Researcher: The binder covers a mostly helical face of a putative pterin-4-alpha-carbinolamine dehydratase from Sphaerotilaceae, along with loops near both ends of that chain.

The target is MTLADLPTHCSNEVTALSEAEVSDLLDQISGWRLTQGALERRINFPNFHQTMAFVNAVAQLANEQDHHPDMHIAYGRCVVRFNTHSVRGISVNDFICAQLVNAMQPTSA

The starting binder is SIEVPVRIEGDKNYSAKAIPLKDGTFMVFIYDKNGNFPFAPSKVVPDPKTRLARVRSEDGKLEFIVRFLN

Backbone model:
């Protein structure tokens, strides 16, 4: 299974991914790791205004996808965590949303 | 690719990305020179003929014309 094979939008019909499937997808996505049962990415910002602009962008995408993260917000940092409660684990929805968060990041030079 | 190709008309100090939404609209992200969001992203519908969309900050101080290249 590759990231390119995933749907572009979250759905309500998902199952828990195996540990091997999660590991394979994590090797293909930048910036995310499995921590305490969730996909987690930490993002730093120069100030709180820029942090909250990012937080609000993630919130808008989560509402559109009807799949929501936990977020931990500090002055210059946001930690975004995705899991899927209905399957008690990680689903393709978590990876779809992680890809969307990455896609909204500026392209690195 | 999740992204839809776009560009900002007439402003080289900012860049844009767009992501299609389930309802057929687009979410547009504007970035400053440092790669930070100057304001929250906007949902837009580009003009079907010109492929242009207007994106404004909430305070009205920044405004962009974004061309959809898809």
């Amino acid at each position: 299974m590759t990231l390119a094979d995933l749907p572009t939008h979250c759905s309500n019909e998902v199952t828990a991914l195996s540990e091997a499937e999660v590991s394979d997808l994590l090797d293909q996505i930048s910036g995310w790791r499995l921590t305490q049962g969730a996909l987690e990415r930490r993002i730093n910002f120069p100030n709180f205004h820029q942090t909250m602009a990012f937080v609000n962008a993630v919130a808008q995408l989560a509402n559109e996808q009807d799949h929501h993260p936990d977020m931990h917000i500090a002055y210059g940092r946001c930690v975004v965590r995705f899991n899927t409660h209905s399957v008690r684990g990680i689903s393709v929805n978590d990876f779809i949303c992680a890809q969307l968060v990455n896609a909204m990041q500026p392209t690195s030079a | 690719s999740i992204e839809v190709p776009v560009r900002i008309e007439g402003d080289k100090n900012y860049s844009a990305k767009a992501i299609p939404l389930k309802d057929g609209t687009f979410m547009v992200f504007i970035y400053d020179k440092n790669g930070n969001f100057p304001f929250a992203p906007s949902k837009v519908v580009p003009d079907p003929k010109t492929r242009l969309a207007r994106v404004r900050s909430e305070d009205g101080k920044l405004e962009f014309i974004v061309r959809f290249l898809n």

Modeller: All structures and outcomes here are computed predictions, not experimental measurements. Each mutant is compared with the parent sequence, the best binder so far.

Researcher: What's the likely effect of the binder swaps Y31F and P38A?

Modeller: Likely a gain in binding. On strand 3, F31 still lies against the target's M104, Q105 and P106, so the tyrosine's lost hydrogen bond to the M104 backbone seems dispensable. Position 38, on strand 4, hardly meets the target either way. The contacts don't explain the gain, but both swaps enter the parent sequence.

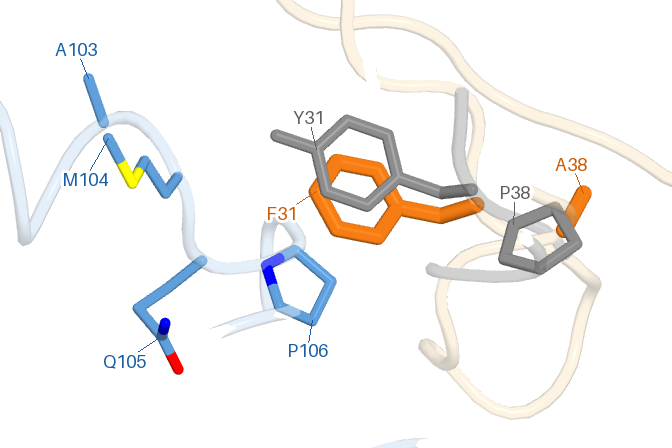
Y31F and P38A near target residues A103 to P106, with old side chains gray, new ones orange and the target's blue. In every panel, a dashed line is a polar contact in that particular model; the discussion ignores those that don't recur across predictions.

Researcher: Might the F29R, F37W mutant be expected to bind more poorly?

Modeller: Yes, much poorer binding is expected. R29, on strand 3, gains a hydrogen bond to the target's A103 backbone but puts charge beside greasy M104. In the binder's loop, W37 loses the phenylalanine's contact with target F54 and its backbone bond to Q50. Charge or bulk could be responsible.

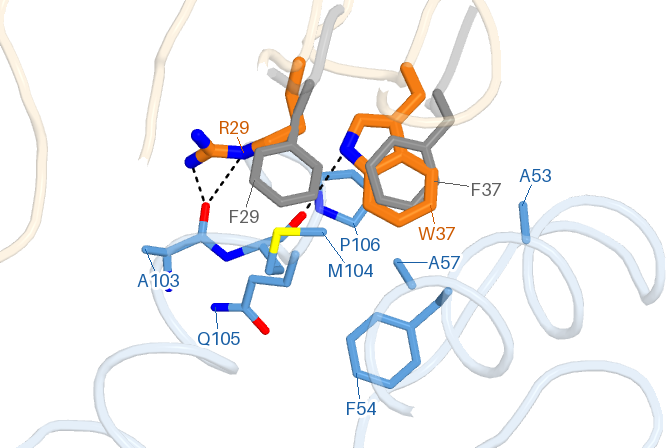
F37W and F29R near target residues A53, F54, A103 and M104.

Researcher: Is the I19N, P20S mutant a weaker or stronger partner?

Modeller: Much weaker, it appears, with no reliable placement on the target. These strand 2 residues previously rested on the target's L100 and H9, respectively. Polar asparagine probably suits the leucine poorly, though losing the rigid proline may contribute.

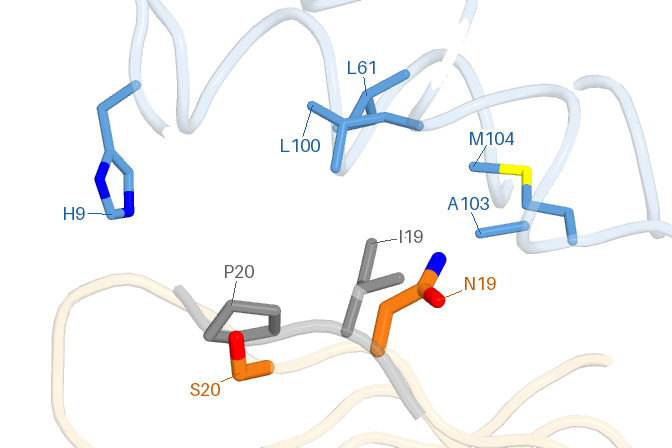
I19N and P20S near target residues H9 and L100.

Researcher: What are K22N and G35W, both in binder loops, likely to do?

Modeller: Likely a large loss in binding. K22 lies along the target's H9, E64 and Q65 and hydrogen-bonds to the C10 backbone. Shorter N22 bonds to E64 and Q65 but misses C10. W35 reaches target P106, while binder F31 loses M104 and Q105, perhaps through crowding.

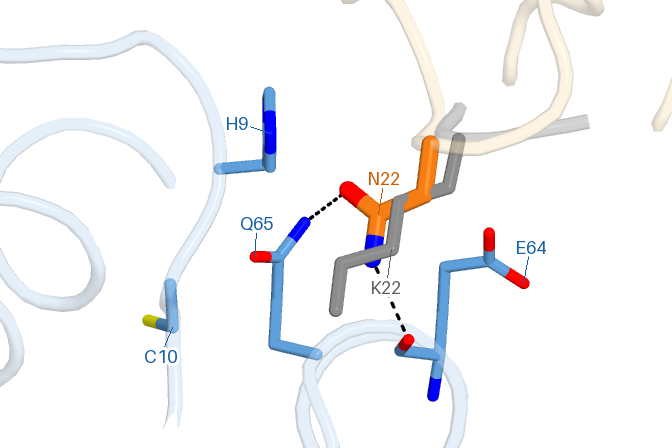
K22N near target residues H9, C10, E64 and Q65.

Researcher: Might K22N with N36D be expected to weaken binding?

Modeller: Yes, weaker binding is predicted. N22 bonds to the target's H9 and E64 and again misses C10, suggesting that reach matters. Loop residue D36 keeps target Q50 and adds P46, but the pair is no improvement.

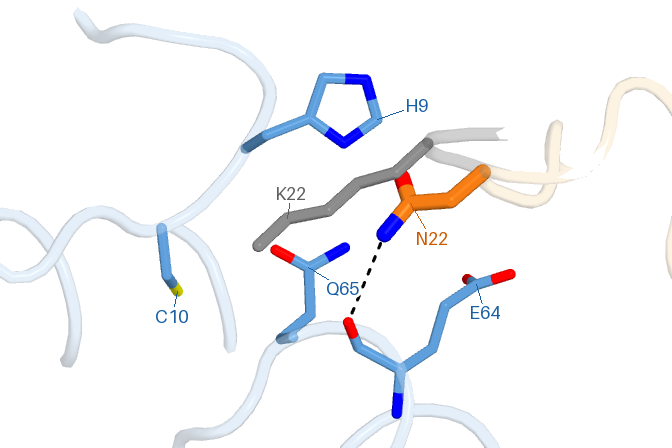
K22N beside target residues H9, C10, E64 and Q65.

Researcher: Do K17V and P20Q, on strand 2, make a weaker or stronger partner?

Modeller: Weaker, the prediction suggests. Valine cannot replace the lysine's hydrogen bond to the target's Q105 backbone and only grazes A103. Q20 also loosens the proline's contact with target H9.

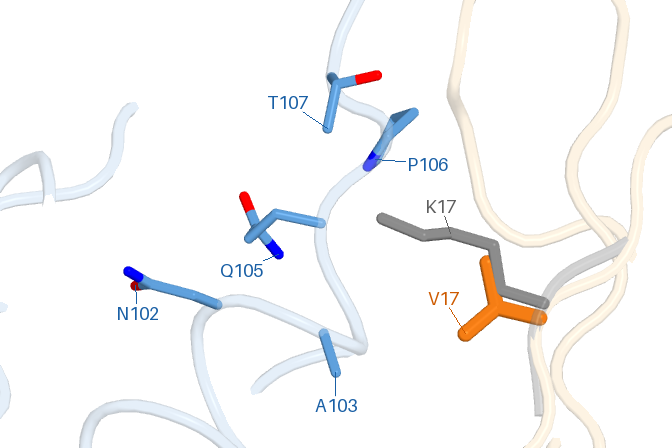
K17V near target residues A103, Q105 and P106.

Researcher: What's the likely effect of K22E with F31E?

Modeller: Likely a large loss in binding, and the binding arrangement becomes uncertain. One glutamate could repel the target's E64, while the other replaces a ring covering M104 and P106 with a charge.

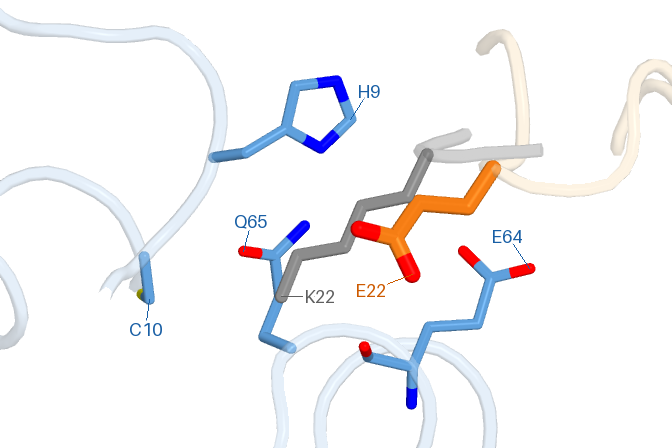
K22E near target residues H9, C10, E64 and Q65.

Researcher: Might the I2E, F31M mutant bind more poorly?

Modeller: Yes, it should be far poorer, and no convincing complex emerges. I2, in the binder's opening loop, nestles against the target's T8, Q99 and L100, probably an unwelcoming spot for charge. Methionine at 31 stays nonpolar but lacks the flat ring.

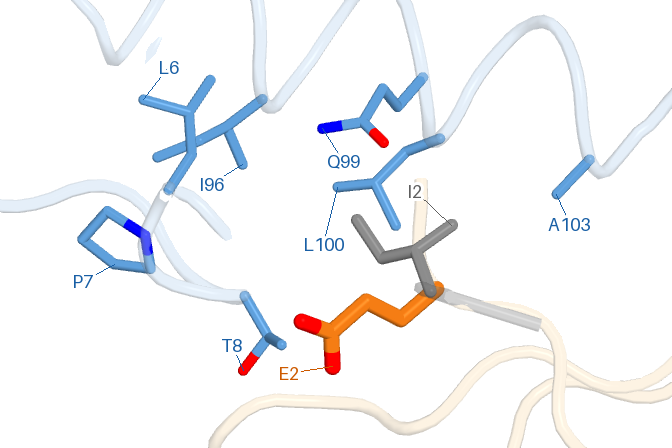
I2E near target residues T8, Q99 and L100, with the mutant laid onto the earlier design's pose.

Researcher: Is the S15T, P41F mutant a weaker or stronger partner?

Modeller: Stronger, it appears. Neither T15 on strand 2 nor F41 on strand 4 holds a lasting contact, so the effect may be indirect. Binder M27 trades target Q60 for L61, F29 gains A103, and D32 bonds to Q50 as N36 leaves it. Both swaps join the parent sequence.

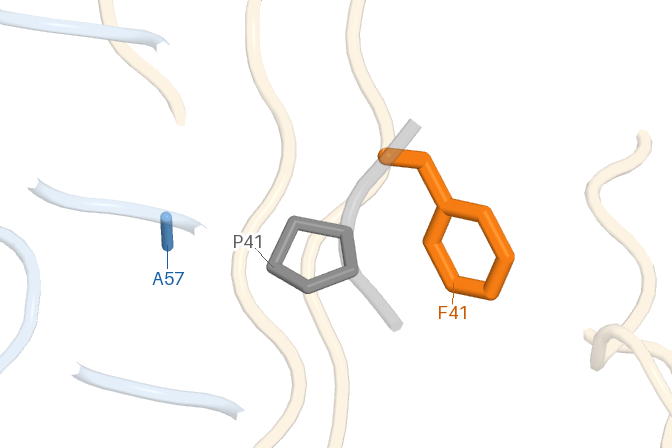
P41F near target residue A57.

Researcher: What's the likely effect of K22R and F29Y?

Modeller: Likely a loss in binding. R22 bonds to the target's C10 and E64 backbones, and Y29 keeps A103 and M104. However, binder I19 leaves target L100 and M27 leaves L61, so even these conservative swaps may disturb the nonpolar fit.

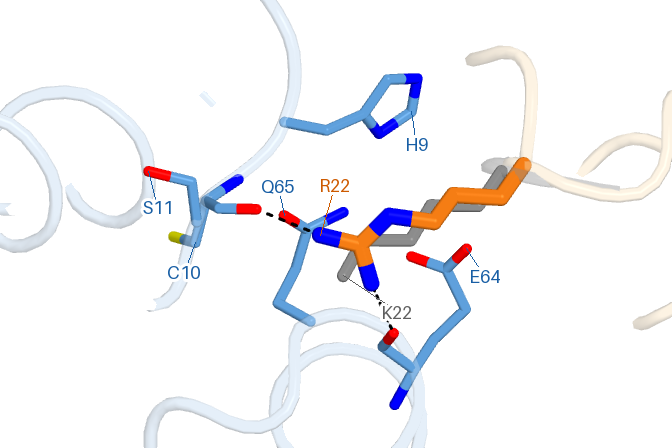
K22R near target residues H9, C10, E64 and Q65.

Researcher: Might P20K with A40Y be expected to bind more poorly?

Modeller: No; it should bind better. On strand 4, A40 only skims the target's A57, whereas Y40 spreads across N56, A57 and Q60. Binder S42 also gains a hydrogen bond to Q60. K20, like the proline, just brushes target H9, so the ring is the likelier contributor, although it isn't tested alone. The parent sequence takes both swaps.

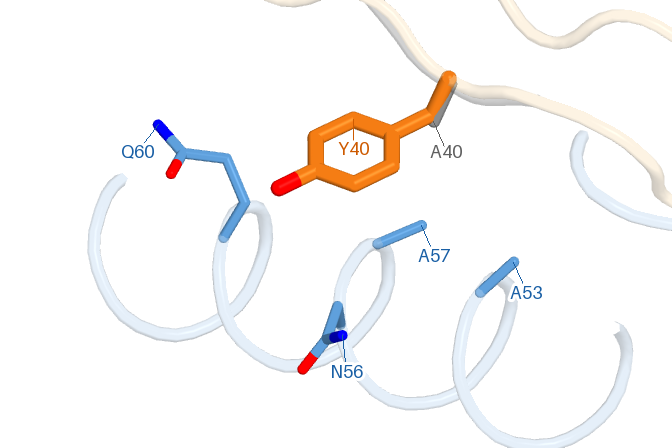
A40Y near target residues N56, A57 and Q60.

Researcher: Is the K17Q, K22E mutant a weaker or stronger partner?

Modeller: Far weaker, by prediction. Q17 bonds readily to the target's A103, Q105 and T107. But E22 abandons H9, C10 and Q65 for P7 and T8, possibly repelled by E64, and binder I2 loses target T8 and L100. New hydrogen bonds need not mean a better interface.

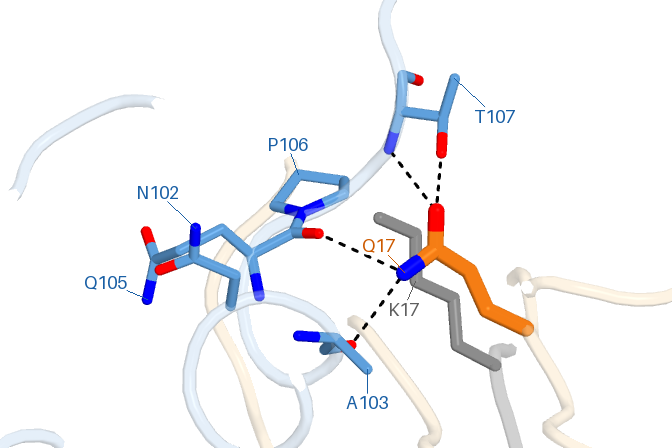
K17Q near target residues A103, Q105, P106 and T107.

Researcher: What are I2Y and Y40F likely to do?

Modeller: Likely a large loss in binding. Bulkier Y2 keeps the target's T8 and L100 but loses Q99. F40 keeps A57 and Q60 but loses N56, a polar neighbour that may favor the tyrosine's hydroxyl.

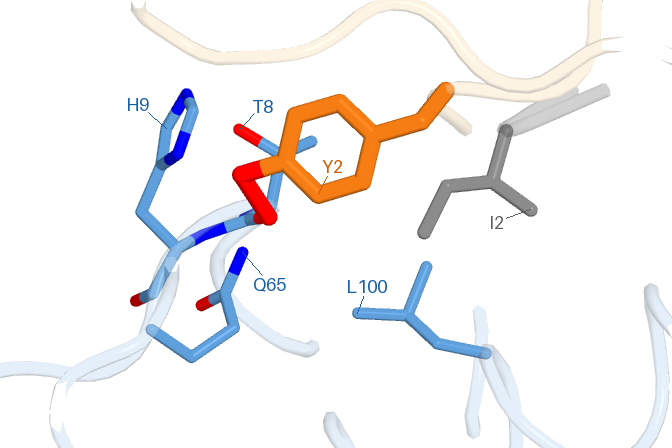
I2Y near target residues T8 and L100, with the old binder laid onto the new pose.

Researcher: Might the E3D, Y40L mutant bind more poorly?

Modeller: Yes, much poorer binding is expected. D3, in the opening loop, still touches the target's A103. L40, like phenylalanine, retains A57 and Q60 without reaching N56, again suggesting that the tyrosine's length or polar tip helps.

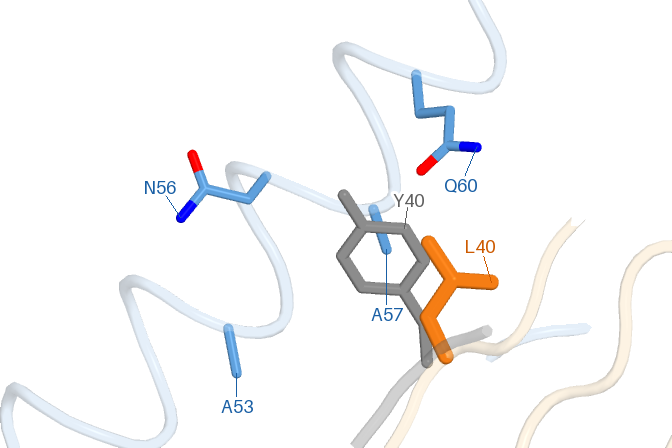
Y40L near target residues N56, A57 and Q60.

Researcher: Do F29M and F37A make a weaker or stronger partner?

Modeller: Much weaker, it appears. M29 makes only glancing contacts where the ring pressed on the target's A103 and M104. A37 keeps its backbone bond to Q50 but vacates A53, F54, A57 and M104, presumably leaving that hydrophobic patch poorly covered.

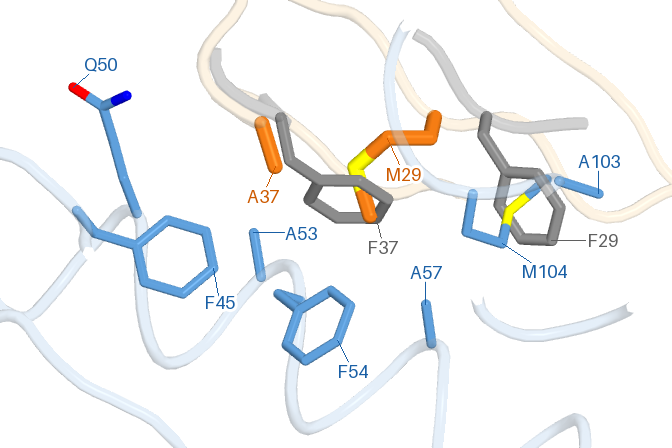
F37A and F29M near target residues A53, F54, A57, A103 and M104.

Researcher: What's the likely effect of F29M with D32E?

Modeller: Likely a large loss in binding. M29 holds the target's M104 but loses A103. Loop residue E32 preserves the hydrogen bond to target Q50, while binder F37 loses its own. Flexible methionine may be a poor substitute for the ring, though the longer acid could contribute.

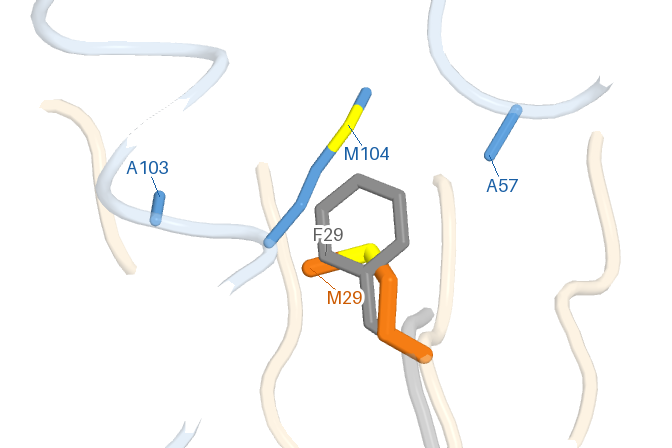
F29M near target residues A57, A103 and M104.

Researcher: Might I2L with Y40L be expected to bind more poorly?

Modeller: Yes, far more poorly, according to the prediction. L2 retains the target's T8, Q99 and L100, whereas L40 again misses N56, and binder K22 lets go of target Q65. Suspicion falls on losing the tyrosine, though neither swap is isolated.

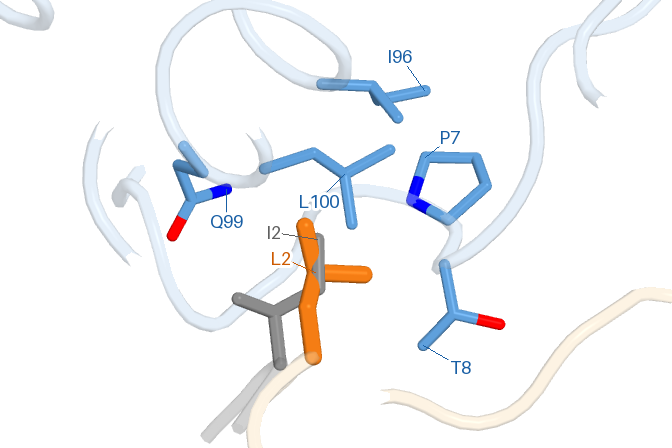
I2L near target residues T8, Q99 and L100.

Researcher: Which design is best overall?

Modeller: The one carrying S15T, P20K, Y31F, P38A, A40Y and P41F. Its modelled interface is confident, and it is predicted to bind far better than the start.

Its sequence is SIEVPVRIEGDKNYTAKAIKLKDGTFMVFIFDKNGNFAFYFSKVVPDPKTRLARVRSEDGKLEFIVRFLN

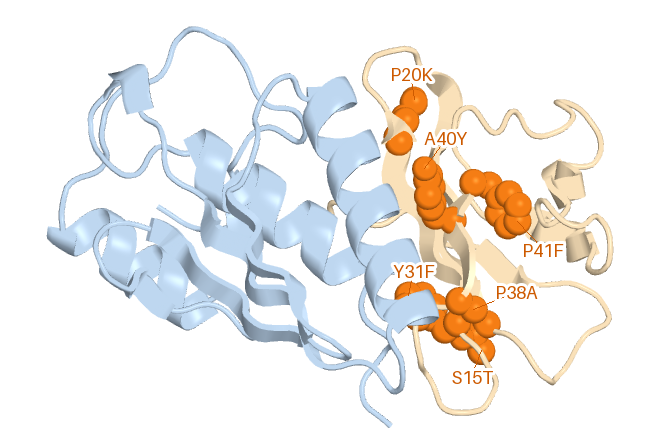
The whole final complex, with the target pale blue, the binder pale orange and side chains that differ from the start as orange spheres.

Researcher: What does this target want from a binder?

Modeller: Since the swaps come in pairs, individual preferences are inferences. The predictions favor phenylalanines at binder positions 29, 31 and 37, covering the target's M104 and the nonpolar surface around it, including A53, F54 and A103. They favor tyrosine at 40, spanning target N56, A57 and Q60, and isoleucines at 2 and 19 against L100.

Around the edge, they favor the binder's long lysines, with K17 reaching the target's Q105 backbone and K22 reaching C10 and Q65. In the final model, binder D32 and S42 bond to target Q50 and Q60, and K43 forms a salt bridge with E64.

They argue against charged or polar replacements at the hydrophobic positions, swapping those aromatic rings for smaller or flexible side chains, and shortening K22 or making it acidic beside the target's E64.